The starting design is an 80-residue minibinder set against a FERM domain-containing protein from Digenea, of which the sequence here may be a single domain.

Target sequence: MNKKCIDVDVVLLDSTTRCFHLLPRSPGHELYTMVVEHLQLVEYDYFDLEYINKDGLHCWLDHSKAINKQINISKRFLYSFVVKFYTPHPNLLEDELTRYLFALQIKIDLRSGRLQCSESTAALLAAFIVQGKK

Starting binder sequence: MDIERVVREVLRNGRAPAELVGFRVIVILQNDNIYVYHVPEEGNNVPIMRRDASGSSEEQLRELLRESIRDISRMLRKLQ

In silico complex, binder last:
Amino acid sequence: MNKKCIDVDVVLLDSTTRCFHLLPRSPGHELYTMVVEHLQLVEYDYFDLEYINKDGLHCWLDHSKAINKQINISKRFLYSFVVKFYTPHPNLLEDELTRYLFALQIKIDLRSGRLQCSESTAALLAAFIVQGKK
Amino acid sequence: MDIERVVREVLRNGRAPAELVGFRVIVILQNDNIYVYHVPEEGNNVPIMRRDASGSSEEQLRELLRESIRDISRMLRKLQ
């Protein structure tokens, strides 16, 4: 039974936020699995959860460590589900959802200035958009 | 491949070439971001990773570079 569950918010690539409920001693991988299952994402290896610590540094979820040992659970905590890696071979992606999520991440990063619109970035975005069209 | 050489060159020169699991890459530190691109024989470089490094001390940046190189190598092995 989920006595004394904590609430963890995850910002998804469509800009929505979803709350997940887990035990404080659950390993980080449990949260990751919940997000992956919520999204029905098959090609999940490209994605991970990140948070920003009190010093403003970006940190990855530690999958093996209990949640309460890597974040302050006394407050409602926020992760972001993001692309950790793109593939050098976009044509090998099998799932339309993966291509769509990659395109969303690139659009977000272009709008925020974290990526600059170079020929290589534009080509990558075009490759994911074209292959993701139905 | 010598991770410490790549880290040292990136910190000194802002970028360094490397070969990770048979893939030619270039590791770049620019605008407080770590970028890694695949460098194909022909065509444009292909981005494979971006990591925000803003606010990092030099020692934190070294560890972020090491972590990035190890993580990319792990992912590239899966693509074989």

The binder's fourth strand pairs with a target loop through a backbone hydrogen bond from binder Ile48 to target Tyr86. Its second helix lies across the target's Asp45, Lys84, Phe85 and Pro88, while its second and third strands reach target Pro88, His89 and Arg114. Every structure and binding outcome here comes from computation rather than experiment. Each mutant is compared with the parent sequence, meaning the best design up to that point.

## N33K

Does the N33K mutant lose or gain affinity relative to the parent sequence?

It is predicted to lose affinity. Binder Asn33, in the third strand, has no stable contact with the target, and the lysine mutant cannot be placed reliably, so contacts do not explain the loss. Asn33 stays.

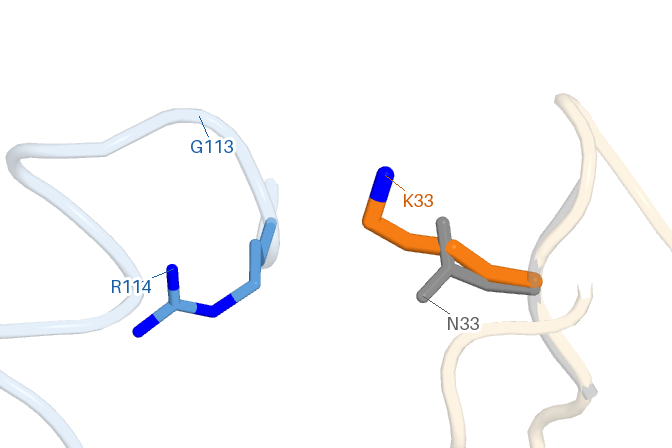
N33K is overlaid on the parent's pose, with the old side chain in gray, the new one in orange, and target Gly113 and Arg114 in blue. The close-ups each come from a single predicted structure, whose polar contacts are dashed; some don't hold up in repeat predictions, and the text doesn't count them.

## K78Y

Does K78Y make this a weaker binder?

Yes, it is modelled as weaker. Binder Lys78, on the second helix, forms a salt bridge with target Asp45. The mutant's position is uncertain, but a neutral tyrosine cannot supply that charge pair, which may account for the loss. Lysine is retained.

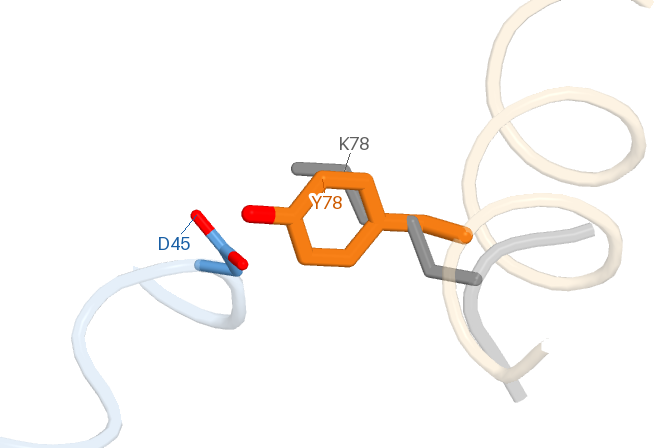
K78Y is laid onto the parent's pose beside target Asp45.

## D52E

How does D52E change binding?

It leaves predicted binding about as it is. Binder Asp52, in the fourth strand, rests against target His58 and hydrogen-bonds to it. The longer glutamate keeps only the packing. New contacts, from binder Tyr35 to target Leu115 and binder Asp71 to target Lys84, may compensate. The replacement is not kept.

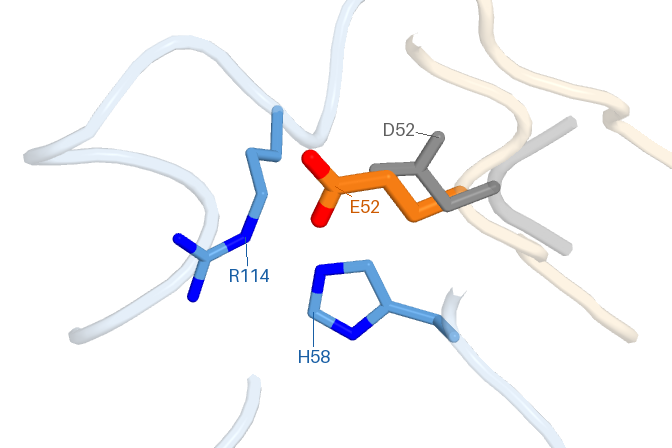
D52E is shown with target His58 and Arg114.

## F23P

Is affinity lost or gained with F23P?

Computed affinity falls, and the parent stands. Binder Phe23, in the second strand, lies against target Pro88 and His89, whereas the mutant has no dependable placement. Proline removes both the aromatic ring and a backbone hydrogen-bond donor, so it may disturb the strand as well as the contact.

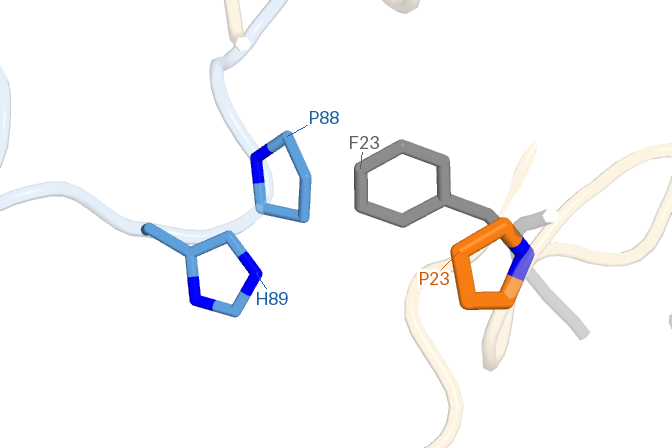
F23P appears with target Pro88 and His89.

## I48L

Does I48L weaken binding?

No, it is predicted to strengthen it. Both residues make the fourth strand's backbone hydrogen bond with target Tyr86 and sit against target Pro88. Leucine branches farther from the backbone and may fit more comfortably, though the unchanged contacts do not show why. I48L enters the parent sequence.

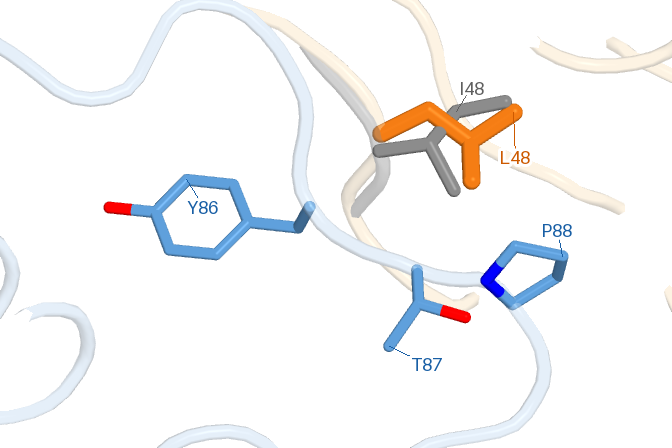
I48L is shown with target Tyr86, Thr87 and Pro88.

## N45L

What does N45L do to binding?

It sharply erodes predicted binding. Binder Asn45 sits in a loop and only grazes target Leu124, too little contact to explain such a drop. With leucine, no reliable bound arrangement emerges. Asparagine may support a loop shape that leucine adopts poorly, and it stays.

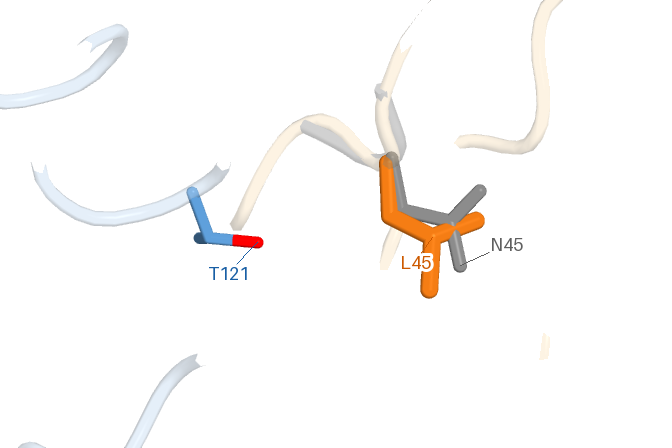
N45L is overlaid on the parent's pose near target Thr121.

## V46I

Does the V46I mutant lose or gain affinity?

Neither, by prediction. Binder Val46, in the fourth strand, leans on target Leu124, while isoleucine instead brushes target Thr87 and Pro88. The extra carbon seems to shift the contact without benefit, so valine remains.

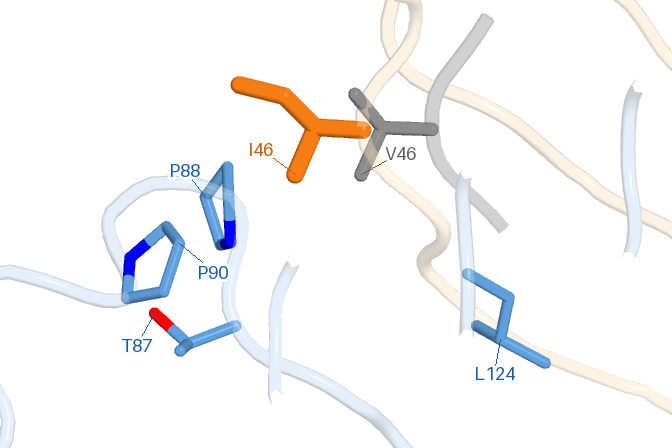
V46I appears among target Thr87, Pro88, Pro90 and Leu124.

## R50D

Is the R50D mutant a weaker binder?

Yes, far weaker in the model. Binder Arg50, in the fourth strand, forms a salt bridge with target Asp109 and lies along target Arg114 despite their shared positive charge. The mutant cannot be positioned with confidence. Aspartate probably gives up that reach and repels Asp109, and the parent keeps arginine.

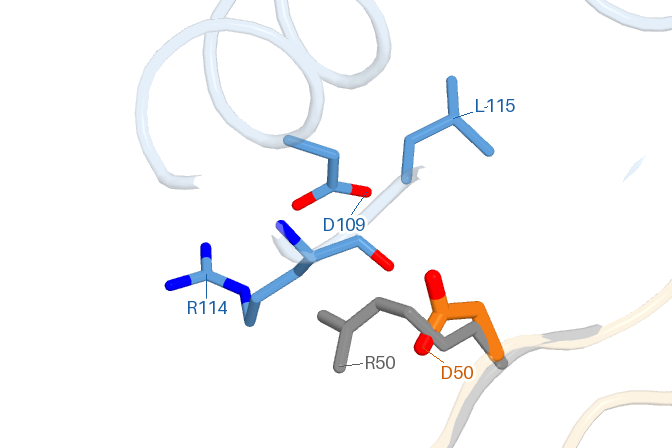
R50D is laid onto the parent's pose with target Asp109, Arg114 and Leu115.

## Y35D

How does Y35D affect binding?

It greatly erodes computed binding and is set aside. Binder Tyr35 reaches from the third strand to hydrogen-bond with the backbone of target Arg114. The mutant's placement is unresolved, but aspartate is probably too short to bridge that gap, and it generally suits strands poorly.

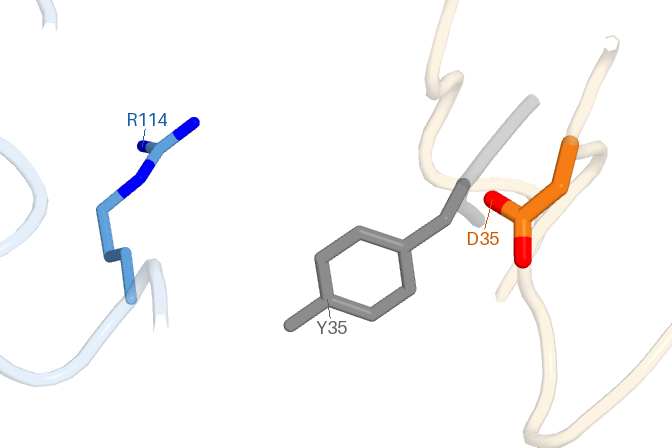
Y35D is shown with target Arg114.

## K78T

Does affinity fall or rise with K78T?

It is expected to fall, so lysine stays. Threonine loses the salt bridge to target Asp45 and makes no lasting contact of its own. Nearby, binder Met75 also loses touch with target Asp45 and Tyr46. Together with K78Y, this suggests that a positive charge holds this end of the helix down.

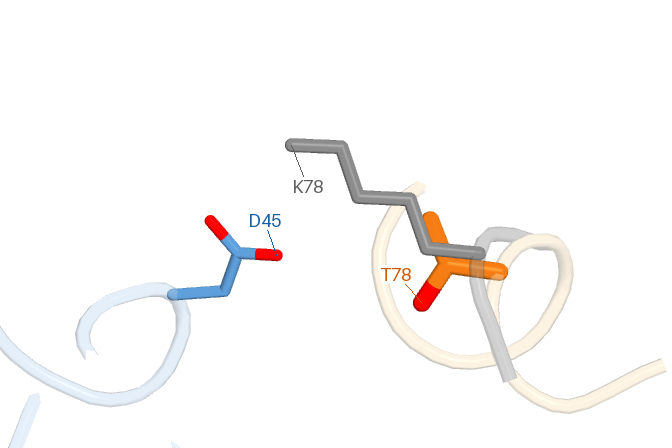
K78T appears with target Asp45.

## F23Y

Does F23Y make binding weaker?

No, the prediction is stronger binding. Tyrosine preserves the ring's contact with target Pro88 and adds a hydrogen bond to target His89, plausibly through its hydroxyl. Binder Asn44 also gains a contact with target Glu119, which may contribute. F23Y is carried forward.

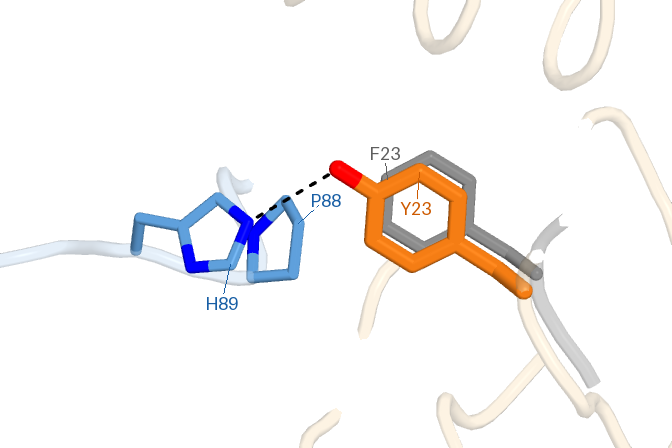
F23Y is shown with target Pro88 and His89.

## I72L

What effect does I72L have on binding?

It boosts predicted binding and joins the parent sequence. Either side chain on the second helix rests on target Phe85. Elsewhere, binder Tyr35, Asn44 and Arg50 gain packing against target Leu115, Ala123 and Asp109, respectively. Leucine, which generally favors helices, may let the whole binder settle more closely.

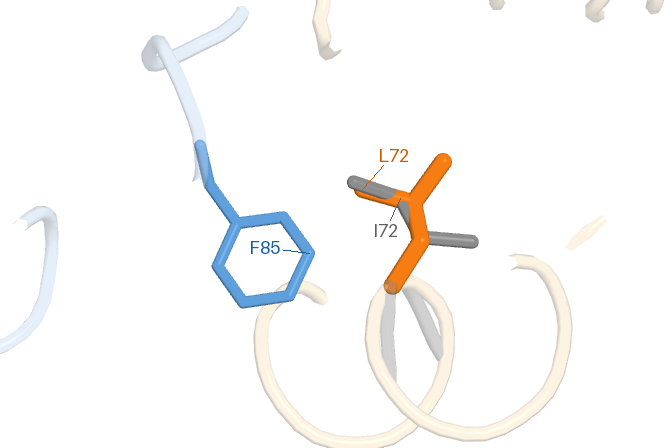
I72L appears beside target Phe85.

## D52S

Does the D52S mutant lose or gain affinity?

It loses predicted affinity. Serine still touches target His58 but lacks aspartate's hydrogen bond, and binder Asn44 loses contact with target Ala123. Because glutamate gives up the same bond without penalty, the missing negative charge or smaller size is a likelier cause. Asp52 remains.

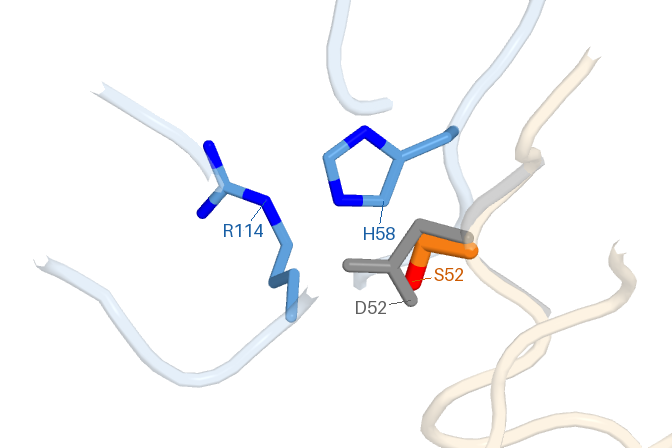
D52S is shown with target His58 and Arg114.

## P47L

Does P47L weaken the binder's hold?

No, it is modelled as stronger. Binder Pro47, in the fourth strand, contacts target Leu124, while leucine reaches target Tyr86 and Leu115 as well, probably filling this hydrophobic patch better. Binder Tyr23 gains packing against target His89, although binder Asn44 loses its contact with target Ala123. P47L is adopted.

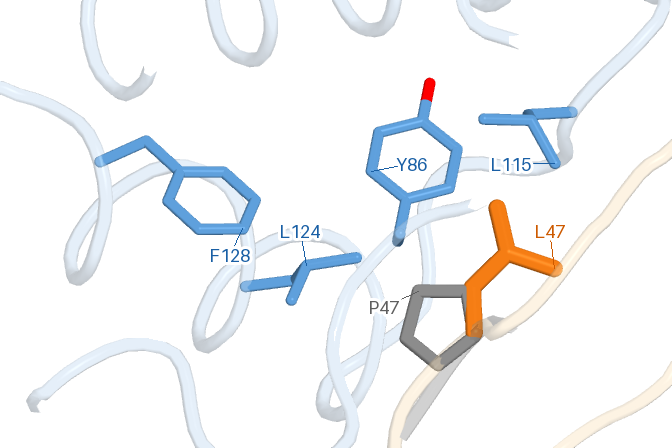
P47L appears among target Tyr86, Leu115, Leu124 and Phe128.

## G55R

How does G55R alter binding?

It leaves computed binding essentially unchanged. Binder Gly55, in a loop, just skims target Leu57. Arginine hydrogen-bonds to the backbone of target Asp55 and lies against target Gly56, but the cost of ordering a long, flexible side chain may cancel the benefit. Glycine stays.

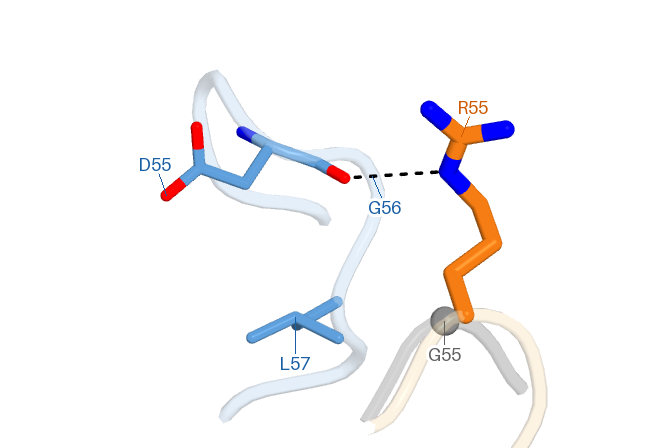
G55R is shown with target Asp55, Gly56 and Leu57.

## L48R

Is affinity lost or gained with L48R?

A large loss is predicted, and leucine is retained. Arginine keeps the backbone pairing with target Tyr86 and the contact with target Pro88, and adds a hydrogen bond to the Tyr86 backbone. Binder Val46 gains contact with target Pro88, and binder Met49 with target Lys84 and Phe85. However, binder Tyr23 loses its packing against target Pro88 and His89, along with its hydrogen bond. The long, charged side chain may displace that ring, at a cost the new contacts cannot repay.

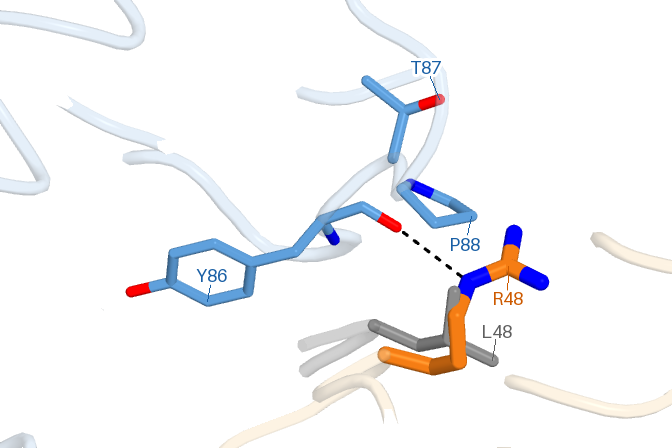
L48R appears with target Tyr86, Thr87 and Pro88.

## D52E in the current parent

Does D52E weaken binding in this background?

No, predicted binding is again about the same. Glutamate still rests on target His58 but exchanges the hydrogen bond for a salt bridge with target Arg114. The trade appears even, and aspartate stays.

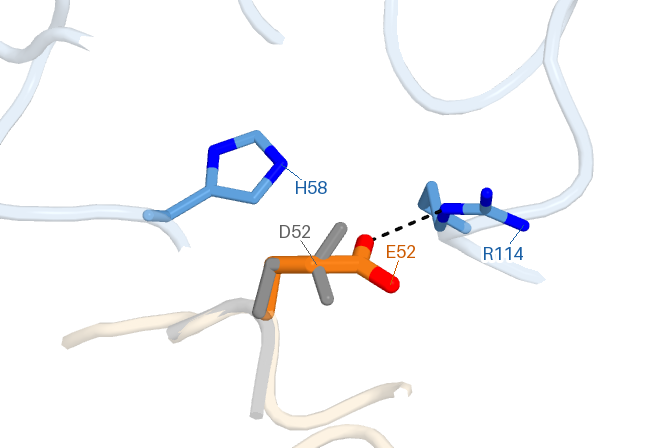
D52E is shown in this background with target His58 and Arg114.

## K78R

What does K78R do to binding?

It leaves expected binding much as it is. Arginine preserves the salt bridge with target Asp45, supporting the idea that charge is what matters here. Binder Val46 gains contact with target Pro88, while binder Tyr23 loses packing against target His89. The parent keeps lysine.

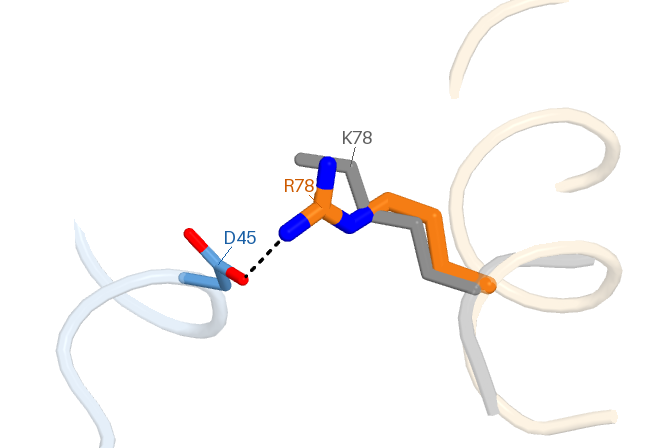
K78R appears beside target Asp45.

## The resulting design

The best design in the series carries I48L, F23Y, I72L and P47L. It is predicted to bind far better than the starting design, and its interface is modelled with confidence.

Final binder sequence: MDIERVVREVLRNGRAPAELVGYRVIVILQNDNIYVYHVPEEGNNVLLMRRDASGSSEEQLRELLRESIRDLSRMLRKLQ

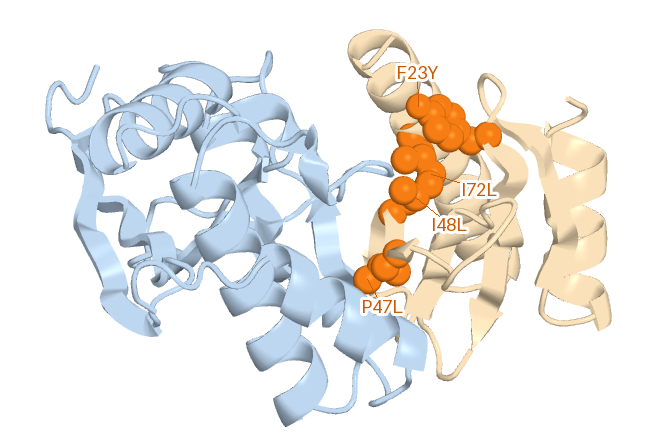
The whole final complex shows the target in pale blue and the binder in pale orange, with side chains that differ from the start as orange spheres.

What does this target want from a binder?

The predictions favor a strand paired with the backbone of target Tyr86 and surrounded by well-fitted hydrophobic side chains. On the binder, that means leucine at 48 against target Pro88, at 47 against target Tyr86, Leu115 and Leu124, and at 72 against target Phe85. Position 23 does best with tyrosine, which both covers target Pro88 and hydrogen-bonds to target His89. Binder His38, Arg51, Asp71, Met75, Leu76 and Leu79 also line the interface, but their alternatives are untested.

Around this core, the predictions favor binder Tyr35 reaching the backbone of target Arg114, binder Arg50 paired with target Asp109, lysine or arginine at 78 facing target Asp45, and either acidic residue at 52 beside target His58.

They disfavor aspartate at binder positions 35 and 50, arginine at 48 and leucine at 45 most strongly. Proline at 23, lysine at 33, serine at 52, and tyrosine or threonine at 78 also lower predicted affinity. Added contacts alone do not ensure a predicted gain, and residues with little target contact, such as binder Asn33 and Asn45, can still be worth keeping.